The target is an FeS cluster biogenesis domain-containing protein from Listeriaceae: MNLTFTPAAIRRIELLRGYLPGRLHLDYSTEGCVCENSGIFRLRLVTEPTSEDIEFTSNLGPILIKKWTAVFLEEALTIDFNPKTTALILKSTGQYYNQNLLFADTAGNFIYPNIT

The starting binder is a nanobody (VHH): DVQLVESGGGLVQAGGSLRLSCAASGFTFSLRAMYWGRQAPGKGREWVSGISSSGSLTYYASSVKGRFTISRDNAKNTLYLQMNNLKPEDTALYYCATKPYYDPSSNRIHFYWGQGTQVTVSS

Structure prediction before any mutation:
Amino acid sequence: MNLTFTPAAIRRIELLRGYLPGRLHLDYSTEGCVCENSGIFRLRLVTEPTSEDIEFTSNLGPILIKKWTAVFLEEALTIDFNPKTTALILKSTGQYYNQNLLFADTAGNFIYPNIT
Amino acid sequence: DVQLVESGGGLVQAGGSLRLSCAASGFTFSLRAMYWGRQAPGKGREWVSGISSSGSLTYYASSVKGRFTISRDNAKNTLYLQMNNLKPEDTALYYCATKPYYDPSSNRIHFYWGQGTQVTVSS
């Protein structure tokens, strides 16, 4: 399992996180879906891994993911940044996983660029 | 059309065994990862086990590891769950699911899943 951040994605992530502490977690959430058989990927900061987490290798160091999610993921993933939409993208060679990958802090709040 | 039909559930005493089956159609079974999930009364859904398309990689929830064995027969388009040493807390609706797909209109990853088969473990 390997996750590659493109240079543009790295710049975007560092802009968003600033000095916020924590470890990167690739999160799959079923919140907001009544069908419980679907969910959305997010990038999230967490303070500590849980017993249900495993690590991906990445060019930003180890990335956390829940064990059961890893079973359905492809072996090589990319996080890219689309400057036209200003969106992070989670994808593989074979499919997209999320074309507007949101980034959240340890409290679960989405992180937006600091204008001021 | 993707179809997943579970069978093999029933009433069994604690310590007993059951073997669940999932008959799959409407997709190339041998190219898809497959999963068993369950939903107990009054509880949320949990994933129980998963298996890669070739069968070479498996996952088990900690609550069932060592007691349950996932397997597949790609020639028969069938997924299995061997459940041994069953406990009352294993009582749930068990369903199989196939590899998720991405839906660009919702930006979500979806699983296909069947209607399930009931497993009831009495003390």
């Amino acid at each position: 399992m390997n996750l590659t951040f493109t240079p543009a994605a790295i710049r975007r992530i560092e802009l968003l996180r600033g000095y916020l502490p924590g470890r990167l977690h690739l999160d799959y959430s079923t919140e907001g879906c009544v069908c419980e058989n679907s969910g959305i990927f997010r990038l999230r900061l967490v303070t500590e891994p849980t017993s249900e987490d495993i690590e991906f290798t990445s060019n930003l160091g180890p990335i956390l993911i829940k064990k059961w999610t890893a079973v359905f993921l492809e072996e090589a993933l990319t996080i890219d940044f689309n400057p036209k939409t200003t969106a992070l993208i989670l994808k593989s060679t074979g499919q997209y996983y999320n074309q507007n990958l949101l980034f959240a802090d340890t409290a679960g709040n989405f992180i937006y660029p600091n204008i001021t | 059309d993707v179809q997943l039909v579970e069978s093999g559930g029933g009433l069994v005493q604690a310590g007993g065994s059951l073997r669940l089956s999932c008959a799959a159609s409407g997709f190339t079974f041998s190219l898809r990862a497959m999963y068993w999930g369950r939903q107990a009364p009054g509880k949320g859904r949990e994933w129980v086990s998963g298996i890669s398309s070739s069968g070479s990689l498996t996952y088990y929830a900690s609550s069932v590891k060592g007691r349950f064995t996932i397997s597949r027969d790609n020639a028969k388009n069938t997924l299995y769950l061997q459940m041994n040493n069953l406990k009352p807390e294993d009582t749930a609706l068990y369903y199989c699911a196939t590899k998720p797909y991405y839906d660009p209109s919702s930006n979500r990853i979806h699983f296909y899943w069947g209607q399930g088969t009931q497993v009831t473990v009495s003390s």

Residues are numbered sequentially along each chain, without an antibody scheme. The site combines a target helix, K67 to F72, with strands and loops around Y28, N37 to F41 and Y96 to Q99. The binder's Y35, W47, Y59 and P100 cover the helix, while its CDR3 also follows the strands. All structures come from modelling, and every effect on binding is calculated from them rather than measured. Each step mutates the baseline, the best design so far.

## Step 1: G50H and R108S

Binder G50 has no steady contact, whereas R108 touches target C33 and G39 and hydrogen-bonds to S38. With both mutated, predicted binding is far weaker, and the baseline stands. No reliable pose emerges to separate possible crowding by histidine from the loss of arginine's contacts.

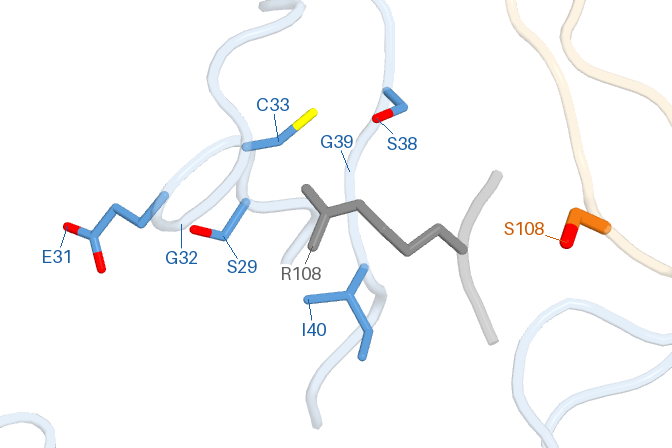
R108S overlaid on the baseline pose near target C33, S38 and G39, with the old side chain gray, the new orange and target residues blue. Only one of the repeated predictions is pictured each time, with dashes for its possible hydrogen bonds; the description keeps to bonds found in a majority of the models.

## Step 2: Y35R, N107Y and I109F

Binder Y35 rests on target V71 and F72, N107 hydrogen-bonds to target N98 and Q99, and I109 sits among target Y28, F41 and Y97. The variant is a much poorer predicted binder and is dropped. It cannot be placed confidently, and any of the three mutations could be responsible.

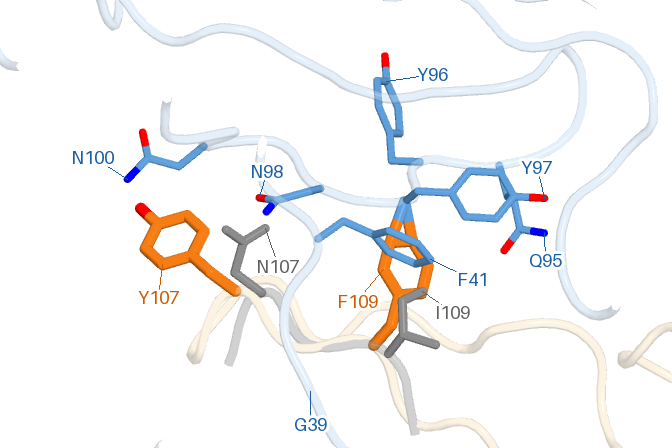
I109F and N107Y beside target F41, Y97 and N98.

## Step 3: T58I

T58, in the binder's CDR2, lacks a persistent target contact. Isoleucine here is expected to enhance affinity and enters the baseline. It only grazes target K67, but binder Y35 gains packing and a hydrogen bond with target W68, and binder R45 bonds to target N37. The benefit may therefore be indirect.

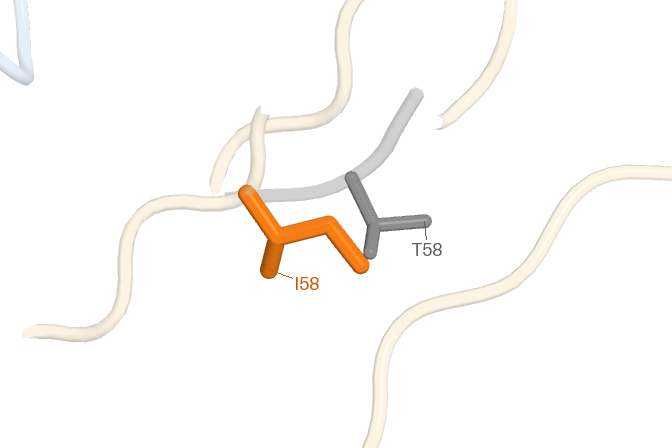
T58I, with no target residue close enough to draw.

## Step 4: L31R and K99P

Neither L31 in CDR1 nor K99 in CDR3 consistently touches the target. The double mutant is predicted to bind far worse and is discarded. Without a dependable pose, contacts offer no explanation, although proline could distort CDR3.

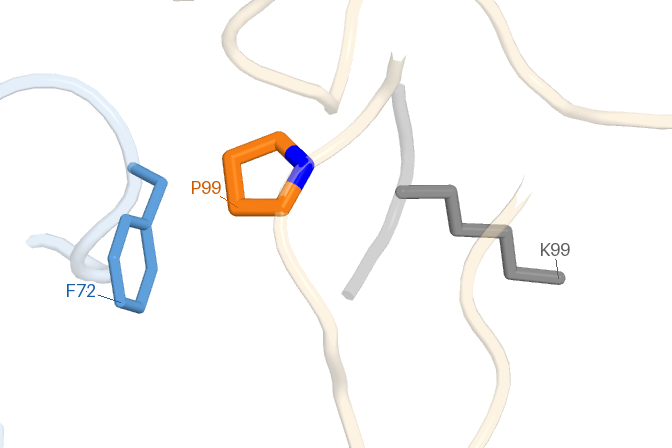
K99P overlaid on the baseline pose beside target F72.

## Step 5: L57G, I58V and Y101F

Binder L57 lies against target A70 and V71, I58 brushes target K67, and Y101 has no regular partner. The modelled interface deteriorates sharply, so none of these mutations is kept. No replacement holds a steady contact, and binder Y35 loses its bonds to the target helix. Removing leucine's packing is a plausible cause, though not isolated.

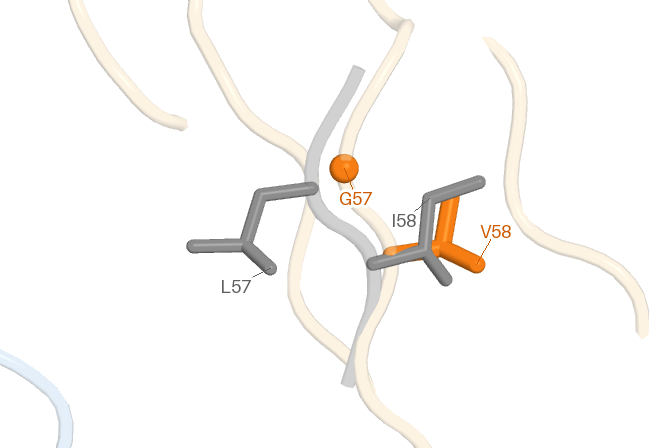
L57G and I58V, with the old binder overlaid on the new pose and no target residue within drawing range.

## Step 6: S52R, L57Y and H110Y

In CDR2, S52 just reaches target V71 and L57 covers target A70 and V71; in CDR3, H110 meets target S38. Predicted binding is stronger, and all three mutations are carried forward.

R52 contacts target M1 and V71 and hydrogen-bonds to the backbone of A70 and L73. Y57 extends leucine's packing to target I54 and K67 and bonds to the K67 backbone, while Y110 still meets target S38. The gain probably comes from CDR2, since exposed carbonyls at a helix end suit a positively charged donor.

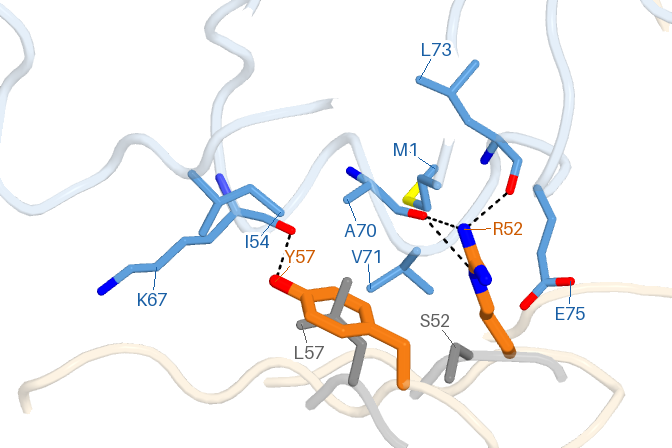
L57Y and S52R against target I54, K67, A70, V71 and L73.

## Step 7: K99P

In this baseline, binder K99 leans on target F72. Proline alone is expected to reduce affinity greatly, so lysine stays. P99 still touches F72, but binder R52 loses its packing and R45 its bond to target N37. Such distant losses suggest that a constrained CDR3 backbone changes how the binder sits.

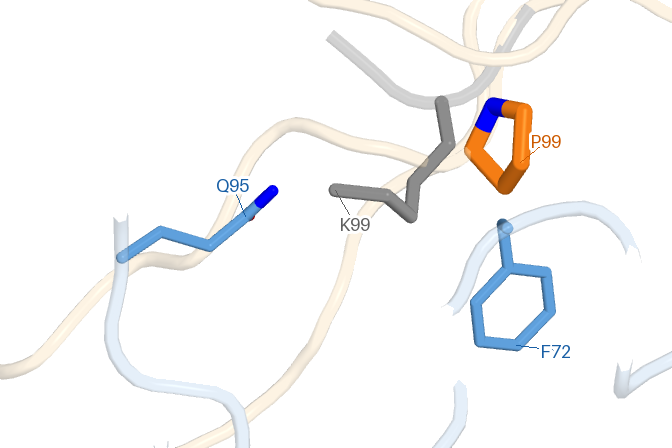
K99P near target F72 and Q95.

## Step 8: R52S

Binder R52, which bonds to the backbone of target A70 and L73, reverts to serine. The result is a far poorer predicted binder, with no trustworthy pose, and arginine is retained. This single mutation shows that position 52 matters, probably because serine is too short to reach those carbonyls.

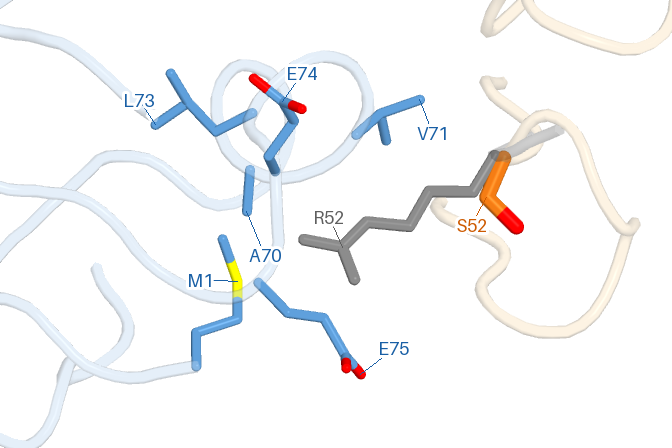
R52S overlaid on the baseline pose near target A70, V71 and L73.

## Step 9: I109Q

Binder I109 nestles against target Y28, F41 and Y97, and its backbone bonds to Y28 and G39. With glutamine, the modelled interface deteriorates markedly, and the mutation is rejected. Q109 preserves only the G39 bond and Y97 packing. A polar amide appears ill suited to this aromatic pocket.

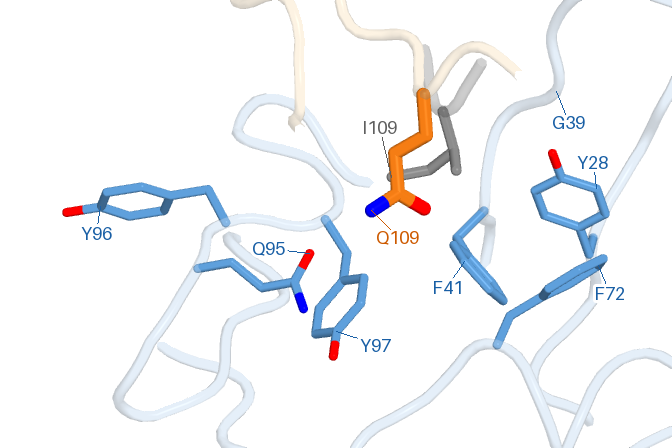
I109Q among target Y28, G39, F41 and Y97.

## Step 10: Y57L and K99P

Binder Y57 spans target I54, K67, A70 and V71, while K99 touches target F72. Predicted binding is much weaker, leaving the baseline in place. The pose shifts: L57 reaches only A70 and V71, P99 stays on F72, and binder Y35 releases target W68. Proline is already damaging alone, so leucine's share is uncertain.

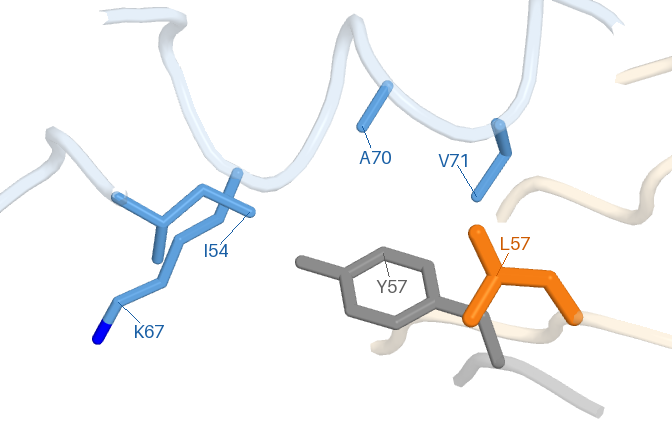
Y57L beside target I54, K67, A70 and V71.

## Step 11: Y57K

Lysine replaces the binder tyrosine that covers target I54, A70 and V71 and bonds to the K67 backbone. This variant is predicted to bind much worse and is set aside. Its placement is uncertain, but a flexible, charged chain is probably a poor match for a largely nonpolar patch bordered by another lysine.

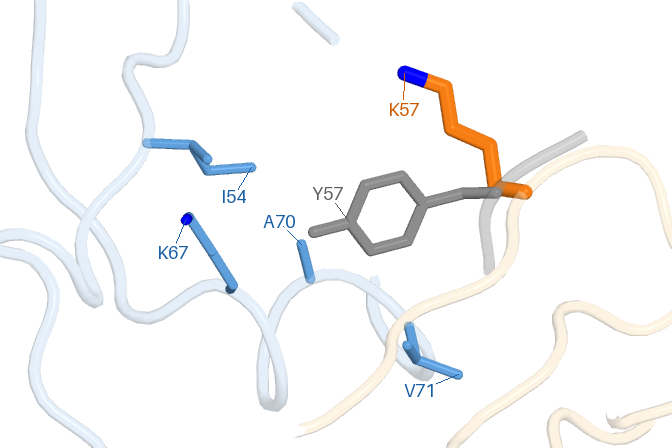
Y57K overlaid on the baseline pose near target I54, K67, A70 and V71.

## Step 12: A33R

A33, in CDR1, fits against target V71 and F72. Arginine is expected to reduce affinity severely, and alanine remains. No convincing pose is found; the likely difficulty is burying a long, charged side chain where a methyl group meets the helix.

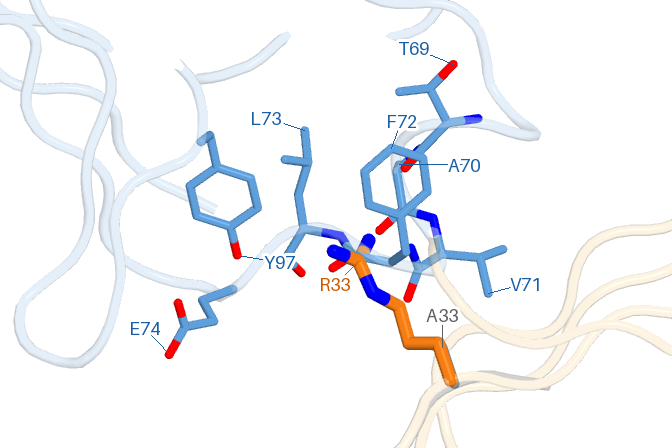
A33R overlaid on the baseline pose near target V71 and F72.

## Step 13: I109K

Binder I109, enclosed by target Y28, F41 and Y97, now becomes lysine. Predicted binding is far weaker, and the baseline is unchanged. Although the variant has no reliable pose, the result agrees with I109Q in suggesting that the pocket disfavors polar groups.

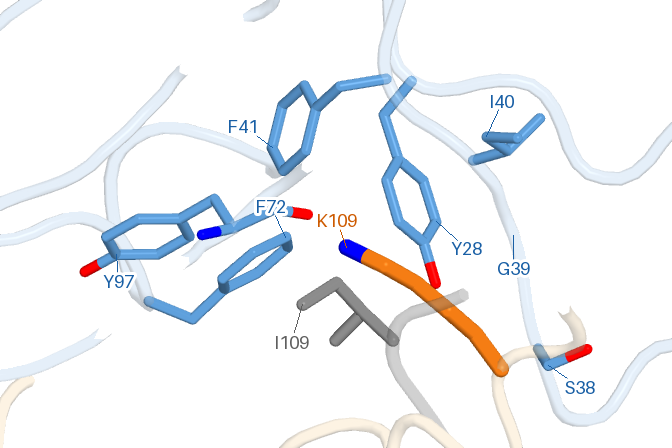
I109K overlaid on the baseline pose among target Y28, F41 and Y97.

## Step 14: K99P and Y110H

Binder K99 and Y110 contact target F72 and S38, respectively. Mutating both gives a much poorer predicted binder, which is not retained. The complex cannot be modelled confidently. Proline could account for the whole loss, so little is learned about position 110.

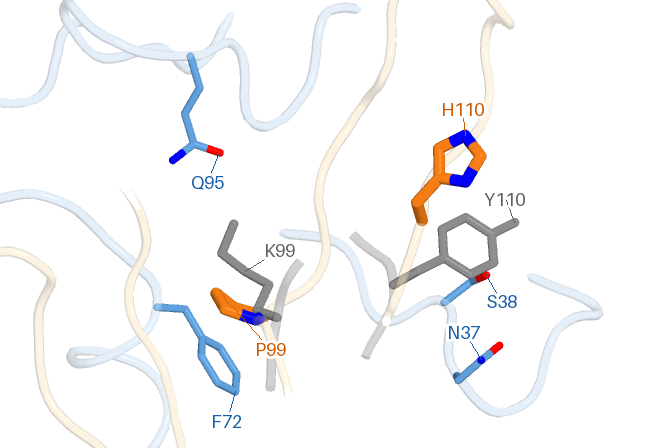
K99P and Y110H near target S38 and F72.

## Step 15: Y57F and Y102V

Binder Y57 hydrogen-bonds to the backbone of target K67, and binder Y102 lies along target Y96 to Q99, bonding to Q99. The modelled interface deteriorates substantially, so both tyrosines stay. F57 touches only target A70 and V71, and V102 only target Y97. Both positions lose packing and hydrogen bonds, and either could explain the decline.

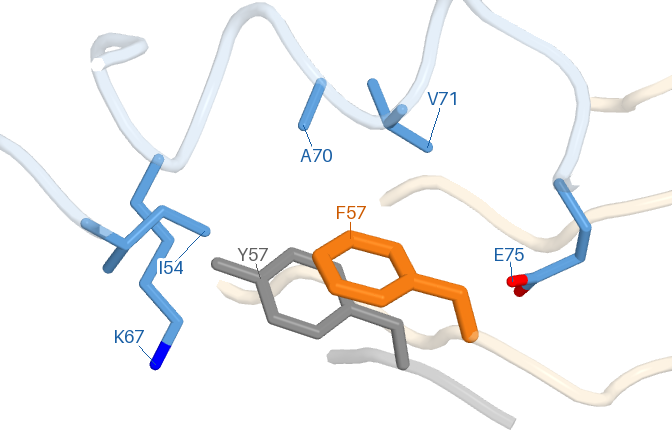
Y57F beside target I54, K67, A70 and V71.

## Step 16: R52K and I109M

Binder R52 engages the end of the target helix, and I109 occupies the aromatic pocket. The variant is predicted to bind better, and both mutations are adopted.

K52 keeps the bonds to target A70 and L73 and adds a salt bridge to target E75. M109 retains both backbone bonds and packs against target F41 and Y97, though no longer Y28. Binder K99 also gains a salt bridge to target E74 and a hydrogen bond to target Y97. Better charge pairing may explain the improvement, but neither mutation is tested alone.

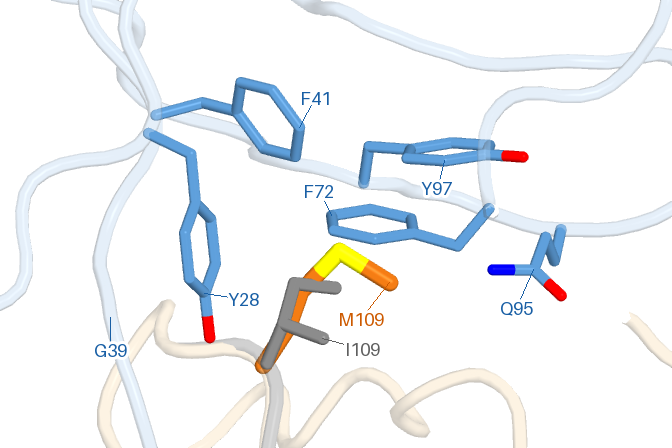
I109M among target Y28, G39, F41 and Y97.

## What the predictions favor

The best design carries S52K, L57Y, T58I, I109M and H110Y. Its interface is confidently modelled, and it is predicted to bind far better than the start.

Its sequence is: DVQLVESGGGLVQAGGSLRLSCAASGFTFSLRAMYWGRQAPGKGREWVSGIKSSGSYIYYASSVKGRFTISRDNAKNTLYLQMNNLKPEDTALYYCATKPYYDPSSNRMYFYWGQGTQVTVSS

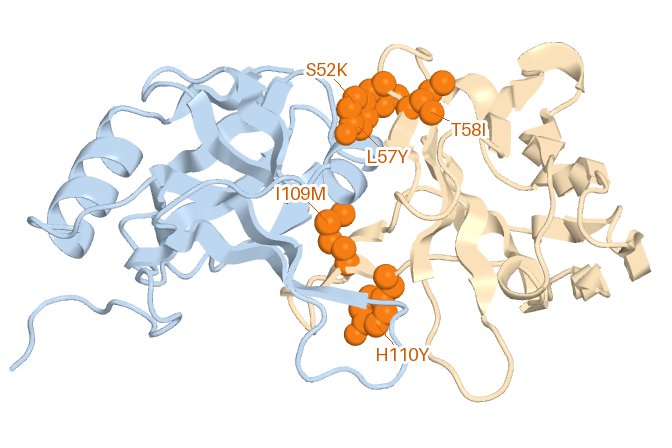
The final complex, with the target pale blue, the binder pale orange and side chains differing from the start as orange spheres.

Against the target helix, the predictions favor a long, positive hydrogen-bond donor at binder position 52, tyrosine at 57 and a small residue at 33. Binder Y35, W47, Y59 and F111 supply the surrounding aromatic packing, and isoleucine at 58 seems to help indirectly.

Along the target strands, they favor a nonpolar isoleucine or methionine at binder position 109, within a CDR3 held by backbone hydrogen bonds. Binder K99 is worth preserving, as are Y102, N107 and R108, although those three are changed only in combinations. The clearest choices to avoid are proline at 99, glutamine or lysine at 109, serine at 52, lysine at 57 and arginine at 33.